Side-chain swaps in a minibinder against nuclear receptor 2C2-associated protein

A phenylalanine on a loop, with other aromatic residues, aspartates and an arginine nearby, marked the binding site on nuclear receptor 2C2-associated protein from the obscura subgroup. The binder was a three-helix miniprotein of 64 residues. All structures and binding outcomes here were predicted, not measured.

Target sequence: MNVLTNVKFTCRVSSVLNKDVKQYGKQYMFDQNDDTSWSSDEGTPQWIIMTLDEPQTVTGLSLQFQGGFSGQQFTALVYSHSREGEPTYQETFYPEDINSPQRFYFKDASLTKSCSKIKLVFESMSDLFGRIIVYNFQILS

Starting binder: MSEREEYFNRALLYARRDVRRLRREGASDEEIARFLRKRYGHLYVAGELSLEDIEEVVEEALSE

In silico complex, binder last:
């Protein structure tokens, strides 16, 4: 179940291609439209920060990349509160370079029962210039 | 191989996979062409491919 359908949230991203938020902004990860996306500018790392208005029990993530512009490695940092501090859990994932949605489940979900913020840090991308394209992003309960 | 050729070939590779998936889901070739133009248009905006290159990716992905 996608927790983002049941809680208000804010999203911040590292960059947007040519700073064109109207065409490639973060909102396109959440509009359930499979031909719109967040597209980053070049560089590493790229990142997504989700802040949830109310704590949620989370067990995993769903991400849909554009093949050729996928995150080859990312670390998920899970926080019990939105203020600055140490994460309560972190885990590194290695997505496939494909167009289909992919699900990533936390190995120890007992530490992610009260999530108020999650940060994804994409440390490498399949693109030569470090661009990432995400068509859909869900936080799973 | 030039950067343009590399981006073209990778776009075509993934576009062909998109075509196979979308045909299985019952999409028409016109619907698929529209989808592909939207999906791969960022390559034009980023300066990696021309609009003509995008149309060629679409045509080649839909052929065979």
């Amino acid at each position: 179940m996608n927790v983002l359908t049941n809680v208000k949230f804010t999203c911040r991203v590292s960059s947007v291609l040519n700073k064109d938020v109207k065409q490639y902004g973060k909102q396109y990860m959440f509009d359930q439209n499979d031909d719109t996306s967040w597209s980053s500018d070049e560089g590493t790392p790229q990142w997504i920060i989700m802040t949830l208005d109310e704590p949620q029990t989370v067990t995993g993530l769903s991400l849909q990349f554009q093949g050729g512009f996928s995150g080859q490695q990312f670390t998920a940092l899970v926080y019990s509160h939105s203020r600055e501090g140490e994460p309560t859990y972190q885990e590194t994932f290695y997505p496939e370079d494909i167009n289909s949605p992919q699900r990533f489940y936390f190995k120890d979900a007992s530490l992610t029962k009260s999530c108020s913020k999650i940060k994804l840090v994409f440390e490498s991308m399949s693109d030569l210039f470090g661009r990432i394209i995400v068509y859909n992003f869900q936080i799973l309960s | 191989m030039s950067e343009r050729e590399e981006y073209f070939n990778r776009a075509l590779l993934y576009a062909r996979r998109d075509v196979r998936r979308l045909r299985r889901e019952g999409a028409s070739d016109e619907e698929i062409a529209r989808f592909l133009r939207k999906r791969y248009g960022h390559l034009y905006v980023a300066g990696e491919l021309s609009l003509e290159d995008i149309e060629e990716v679409v045509e080649e992905a839909l052929s065979e």

That phenylalanine, target F69, lay against binder Y7, H42 and L43 in the starting model. Binder helix 1 ran past target D97, D127 and F129, while helix 2 faced target L17, Y24, D35, Q66 and Y135. Each mutant was built on the running best, initially this design.

Mutant 1. With the swap E48D, the binder was predicted to bind about as strongly as before. Binder E48, in the loop after helix 2, had rested against target R131 and formed a salt bridge with it. Aspartate, shorter by a methylene, kept the bridge but not the packing, and binder Y40 also stopped packing against target Q66. The charge pair seemed sufficient in this setting. The swap was not kept.

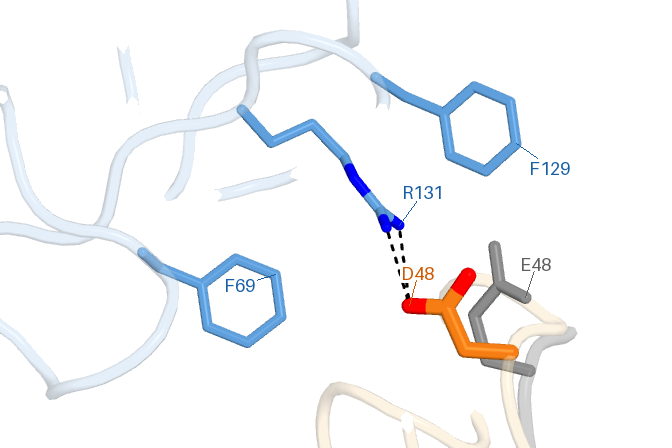
Binder swap E48D beside target F69, F129 and R131, with the old side chain gray, the new one orange and target residues blue. Only one of the repeated predictions is pictured each time, with dashes for its possible hydrogen bonds; only those that persist from model to model count as bonds in the text.

Mutant 2. In the presence of R10A and A46S, predicted binding appeared diminished. Binder R10 on helix 1 had paired with target D97 and hydrogen-bonded to the backbone of target S126, whereas binder A46 on helix 2 only grazed target L17 and R131. The mutant could not be placed reliably on the target. Alanine cannot replace arginine's polar contacts, a plausible cause, but the swaps were not separated. Both were dropped.

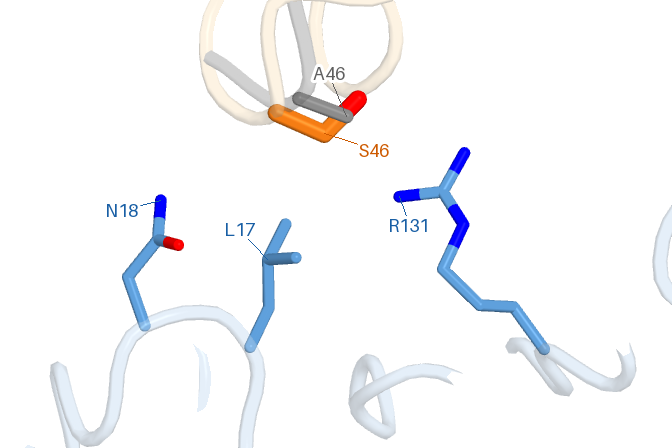
Binder swap A46S with target L17, N18 and R131.

Mutant 3. Against the target, the Y7F mutant performed worse than the running best in the prediction. On helix 1, binder Y7 had set its ring against target F69 and F129 and hydrogen-bonded to target D127 and R131. Phenylalanine offered the same ring without the hydroxyl, and its binding mode was left uncertain. This suggested that the hydroxyl helped fix the ring at a spot where aromatic and charged groups met. Tyrosine stayed.

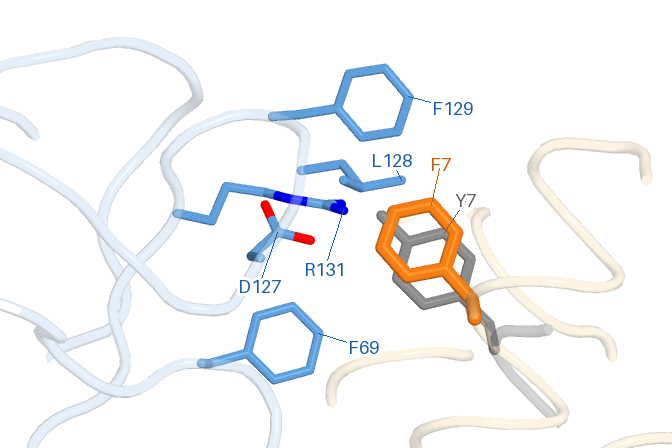
Binder swap Y7F among target F69, D127, L128, F129 and R131.

Mutant 4. Edited by E3D and Y7K, the binder was expected to bind less strongly. Binder E3 and Y7, a turn apart on helix 1, had both leaned on target F129. No dependable complex emerged for the mutant. Aspartate shortened the reach at position 3, and lysine, though able in principle to pair with target D127, brought no ring and a charge that target R131 might repel. Either swap could have contributed, and neither was kept.

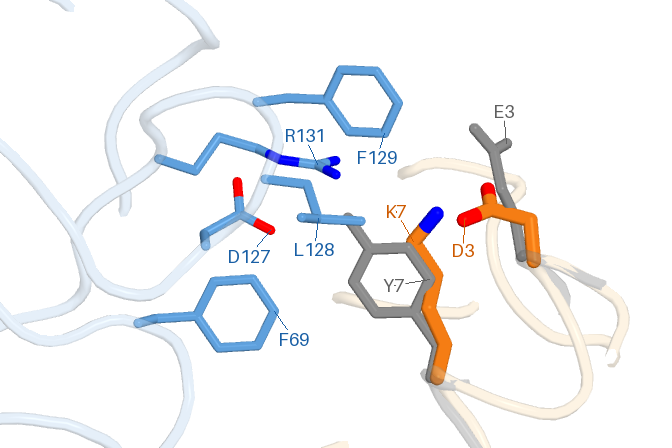
Binder swaps Y7K and E3D laid onto the earlier design's pose, with target F69, D127, L128, F129 and R131.

Mutant 5. With Y40P and A46Q present, modelled binding appeared weaker. Binder Y40 on helix 2 had packed against target Q66 and hydrogen-bonded to it. Proline lacks both that side chain and a backbone amide hydrogen, so it may have distorted the helix, while glutamine added bulk where binder A46 had just brushed the target. The prediction gave no trustworthy arrangement from which to judge either idea. The pair was discarded.

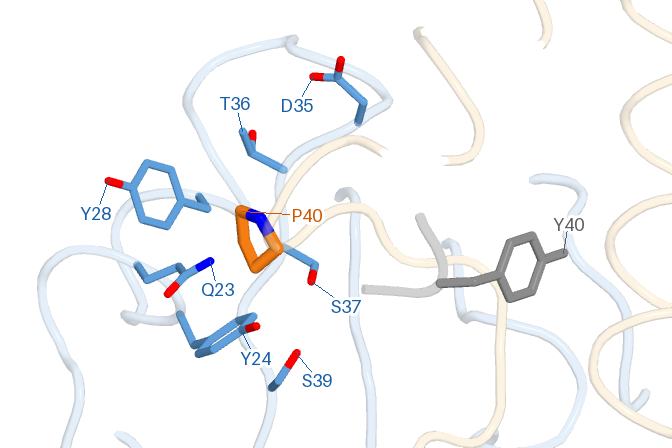
Binder swap Y40P laid onto the earlier design's pose, with target residues including Y24, Y28, D35 and S37.

Mutant 6. The Y14L, V45I mutant was computed to perform on par with the running best. On helix 1, leucine preserved binder Y14's contact with target G67 but gave up its packing and hydrogen bonding with target D97. On helix 2, isoleucine only skimmed target L17 and Y24, where valine had packed, and the backbone bond to target N18 disappeared. Other contacts lapsed too, including binder Y7 against target F69. New hydrogen bonds from binder Y40, H42 and the A46 backbone to target N99, Y135 and R131, respectively, may have compensated. Neither swap was carried forward.

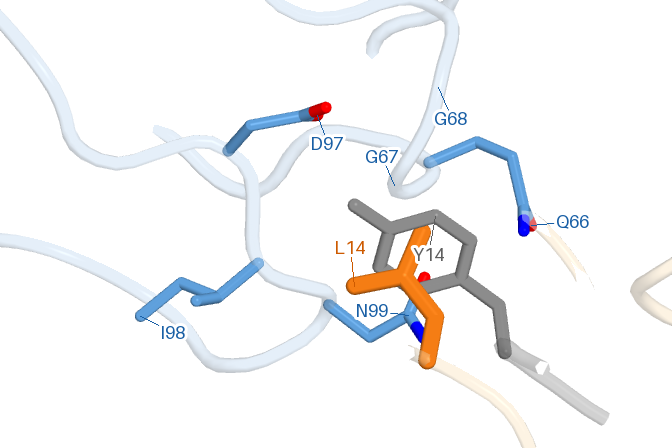
Binder swap Y14L with target Q66, G67, G68, D97, I98 and N99.

Mutant 7. Given the swap Y14S, the binder was predicted to hold the target less strongly. Binder Y14 had spanned target G67 and D97, and with serine there the model found no convincing placement. Leucine had been tolerated without a hydroxyl, albeit alongside another swap, so bulk against the glycine-containing loop seemed to matter more than a polar group. The running best was unchanged.

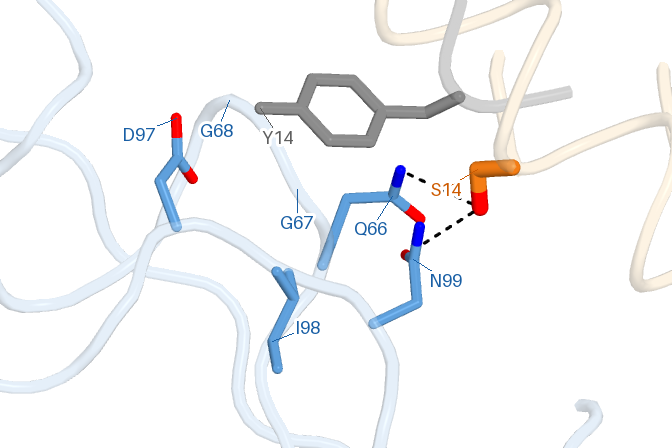
Binder swap Y14S with target Q66, G67, G68, D97, I98 and N99.

Mutant 8. In the presence of F35H, computed binding appeared essentially unaffected. Binder F35 on helix 2 had made only glancing contact with target D34 and D35, and histidine did the same. Binder R39 lost hydrogen bonds to the target D34 backbone and to target Y135 at no evident cost. A more polar ring apparently gained little at this acidic edge, and it was not retained.

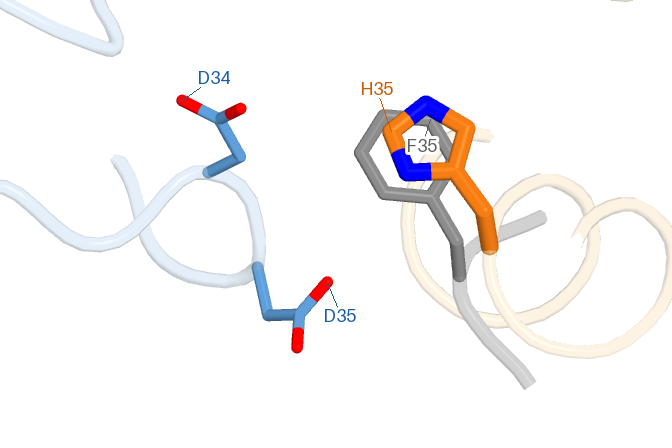
Binder swap F35H near target D34 and D35.

Mutant 9. The R10K mutant performed far better than the running best in the prediction. Lysine maintained the salt bridge from helix 1 to target D97, let go of the target S126 backbone and settled against target G68. Elsewhere, the binder R39 backbone gained a hydrogen bond to target Q66, and binder H42 bonded to target Q66 and R131. Bonds from binder Y7 to target R131 and from binder D18 to target N99 were lost. Lysine's slimmer tip may have fitted closer to the glycine loop than a broad guanidinium group, while supplying the same charge. This mutant became the running best.

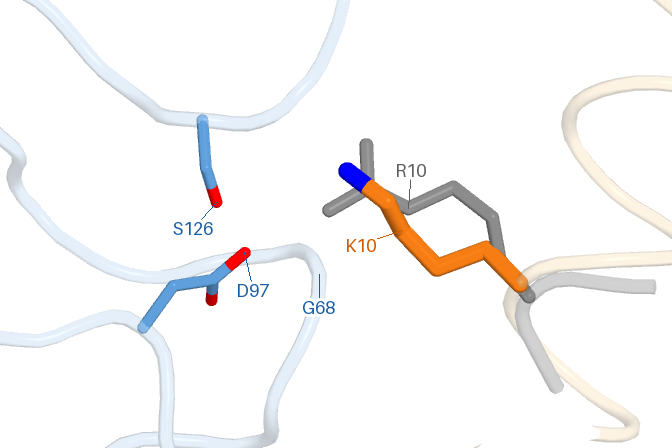
Binder swap R10K with target G68, D97 and S126.

Mutant 10. Edited by R39Y and A46S, the binder was expected to bind far less strongly. Binder R39 on helix 2 had lain along target Y135, hydrogen-bonding to it and to the target D34 backbone, and binder A46 by now packed against target R131. The mutant had no well-defined position on the target. A rigid, neutral tyrosine might not have suited the acidic surroundings of position 39. However, A46S had also been part of unfavorable mutant 2 and could not be cleared. Both swaps were dropped.

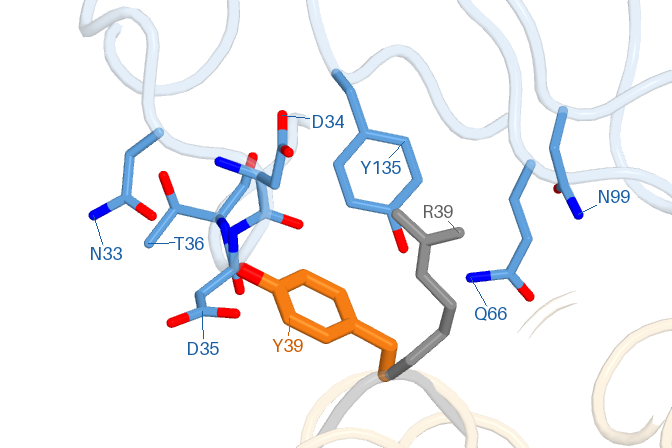
Binder swap R39Y laid onto the earlier design's pose, with target residues including D34, D35, Q66, N99 and Y135.

Mutant 11. With E3R and H42F present, predicted binding appeared greatly enhanced. Binder R3 kept the old contact with target F129 and added a salt bridge to target E42, despite approaching the like charge of target R131. On helix 2, binder F42 gave up histidine's hydrogen bonds to target Q66 and R131 and nestled among target L17, Y24, F69 and I133, a largely nonpolar patch suited to a phenyl ring. Binder E6 also came against target F129, binder Y7 regained its bond to target R131, and binder K10 bonded to the target G68 backbone, though some contacts of binder Y14, V45 and A46 lapsed. The new charge pair, the hydrophobic fit or both could have been responsible. Both swaps joined K10 in the running best.

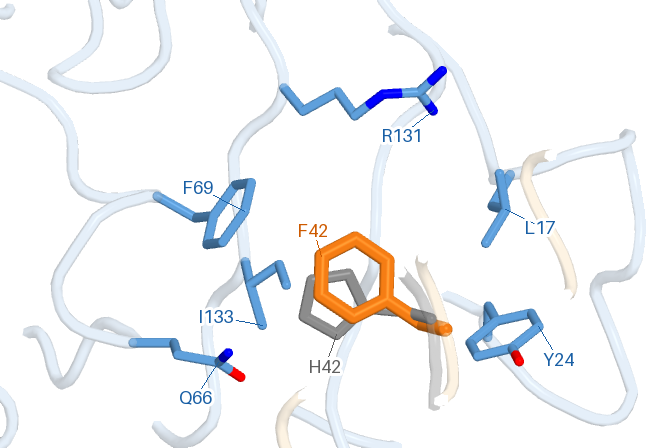
Binder swap H42F among target L17, Y24, Q66, F69, R131 and I133.

Mutant 12. The E48D mutant, made on this new background, was computed to perform far worse than the running best. As in mutant 1, aspartate held the salt bridge to target R131 but lost the packing. This time binder E6 also left target L128 and F129, and binder Y7 stopped packing against target D127, while binder Y14, D18 and R39 gained hydrogen bonds. The shorter side chain may have shifted the binder away from that target loop. A swap that was neutral earlier had become costly, so glutamate stayed.

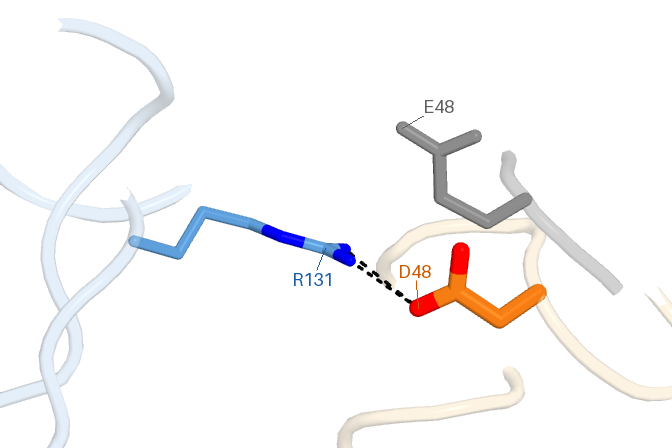
Binder swap E48D beside target R131.

Mutant 13. With the swap V45Q, the binder was predicted to bind about as strongly as the running best. Glutamine lost valine's contact with target Y24 but retained the hydrogen bond from the binder backbone to target N18, which needed no particular side chain. Together with mutant 6, this suggested a permissive position near the end of helix 2. The swap was not adopted.

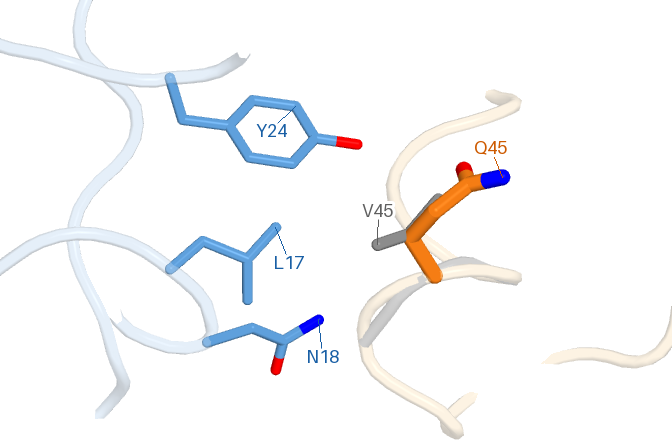
Binder swap V45Q with target L17, N18 and Y24.

Mutant 14. In the presence of S63A, modelled binding appeared unaffected. Binder position 63 lay on helix 3, where neither serine nor alanine made a lasting contact with the target, so removing the hydroxyl presumably left the interface alone. Serine was retained.

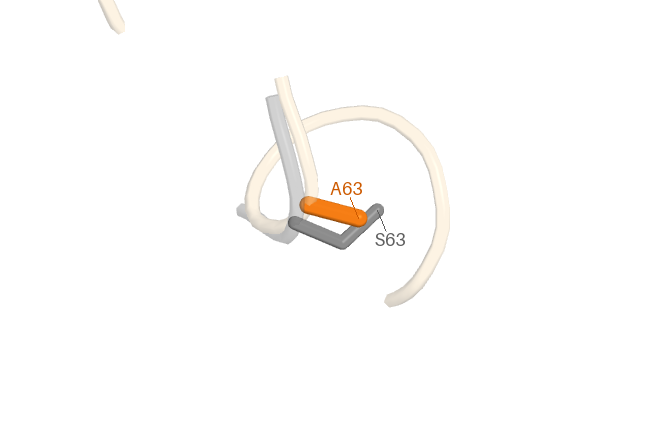
Binder swap S63A, with no target residue close enough to be drawn.

Mutant 15. Against the target, the Y7E, K38Y mutant was predicted to perform far worse than the running best. Binder Y7 had been seated against target F69, D127 and F129, and binder K38 on helix 2 had formed a salt bridge with target D35. No reliable bound structure was obtained. Glutamate removed the ring and would have put a negative charge near target D127, while tyrosine at 38 removed a charge pair. The result agreed with the earlier losses on replacing binder Y7, though each swap's share was unknown. Neither was kept.

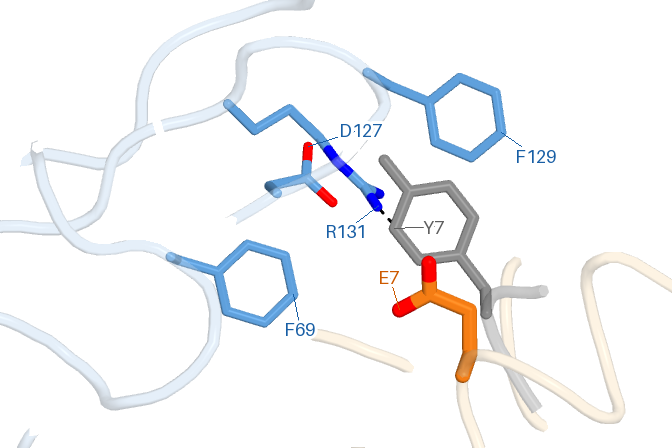
Binder swap Y7E with target F69, D127, F129 and R131.

Mutant 16. Edited by K10A and F42Y, the binder was expected to bind far less strongly. In the running best, binder K10 lay against target G68 and F69, bonded to the G68 backbone and had target D127 as its salt-bridge partner. Alanine made no persistent contact. Binder Y42 still met target L17, F69 and I133 but no longer target Y24, and binder E6 lost its hold on target L128 and F129. The missing lysine contacts offered one explanation and a hydroxyl in a nonpolar patch another. Both swaps were discarded.

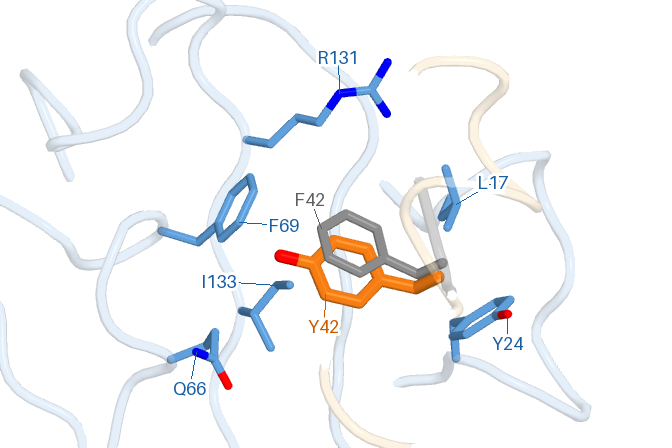
Binder swap F42Y among target L17, Y24, Q66, F69, R131 and I133.

The best design overall was mutant 11, carrying E3R, R10K and H42F. Its interface was modelled with confidence, and it was predicted to bind far better than the start.

Final binder: MSRREEYFNKALLYARRDVRRLRREGASDEEIARFLRKRYGFLYVAGELSLEDIEEVVEEALSE

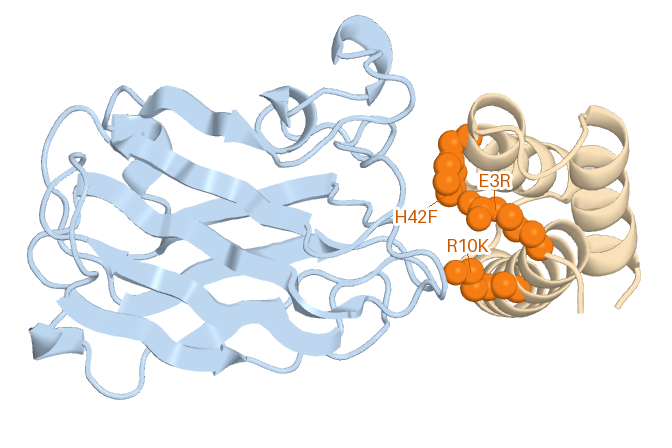
The whole final complex, with the target pale blue, the binder pale orange and the side chains from E3R, R10K and H42F as orange spheres.

The predictions favored a binder that surrounded target F69 with Y7, K10, F42 and L43. On helix 1, they preferred tyrosine at 7, with a ring for target F69 and F129 and a hydroxyl for target D127 and R131. They also preferred lysine over arginine at 10 and a bulky residue at 14 against target G67. Arginine at 3, reaching target E42, and phenylalanine at 42, in the patch of target L17, Y24, F69 and I133, were favored as a pair. In that setting, binder position 48 needed glutamate's length against target R131. Binder K38 and R39, facing target D35 and Y135, looked worth preserving, though they were changed only in double mutants.

The predictions disfavored every tested replacement of binder Y7, serine at 14, and the pairs containing alanine at 10, proline in helix 2 or a polar residue at 46. Binder positions 35, 45 and 63 tolerated the swaps tried, with no predicted gain.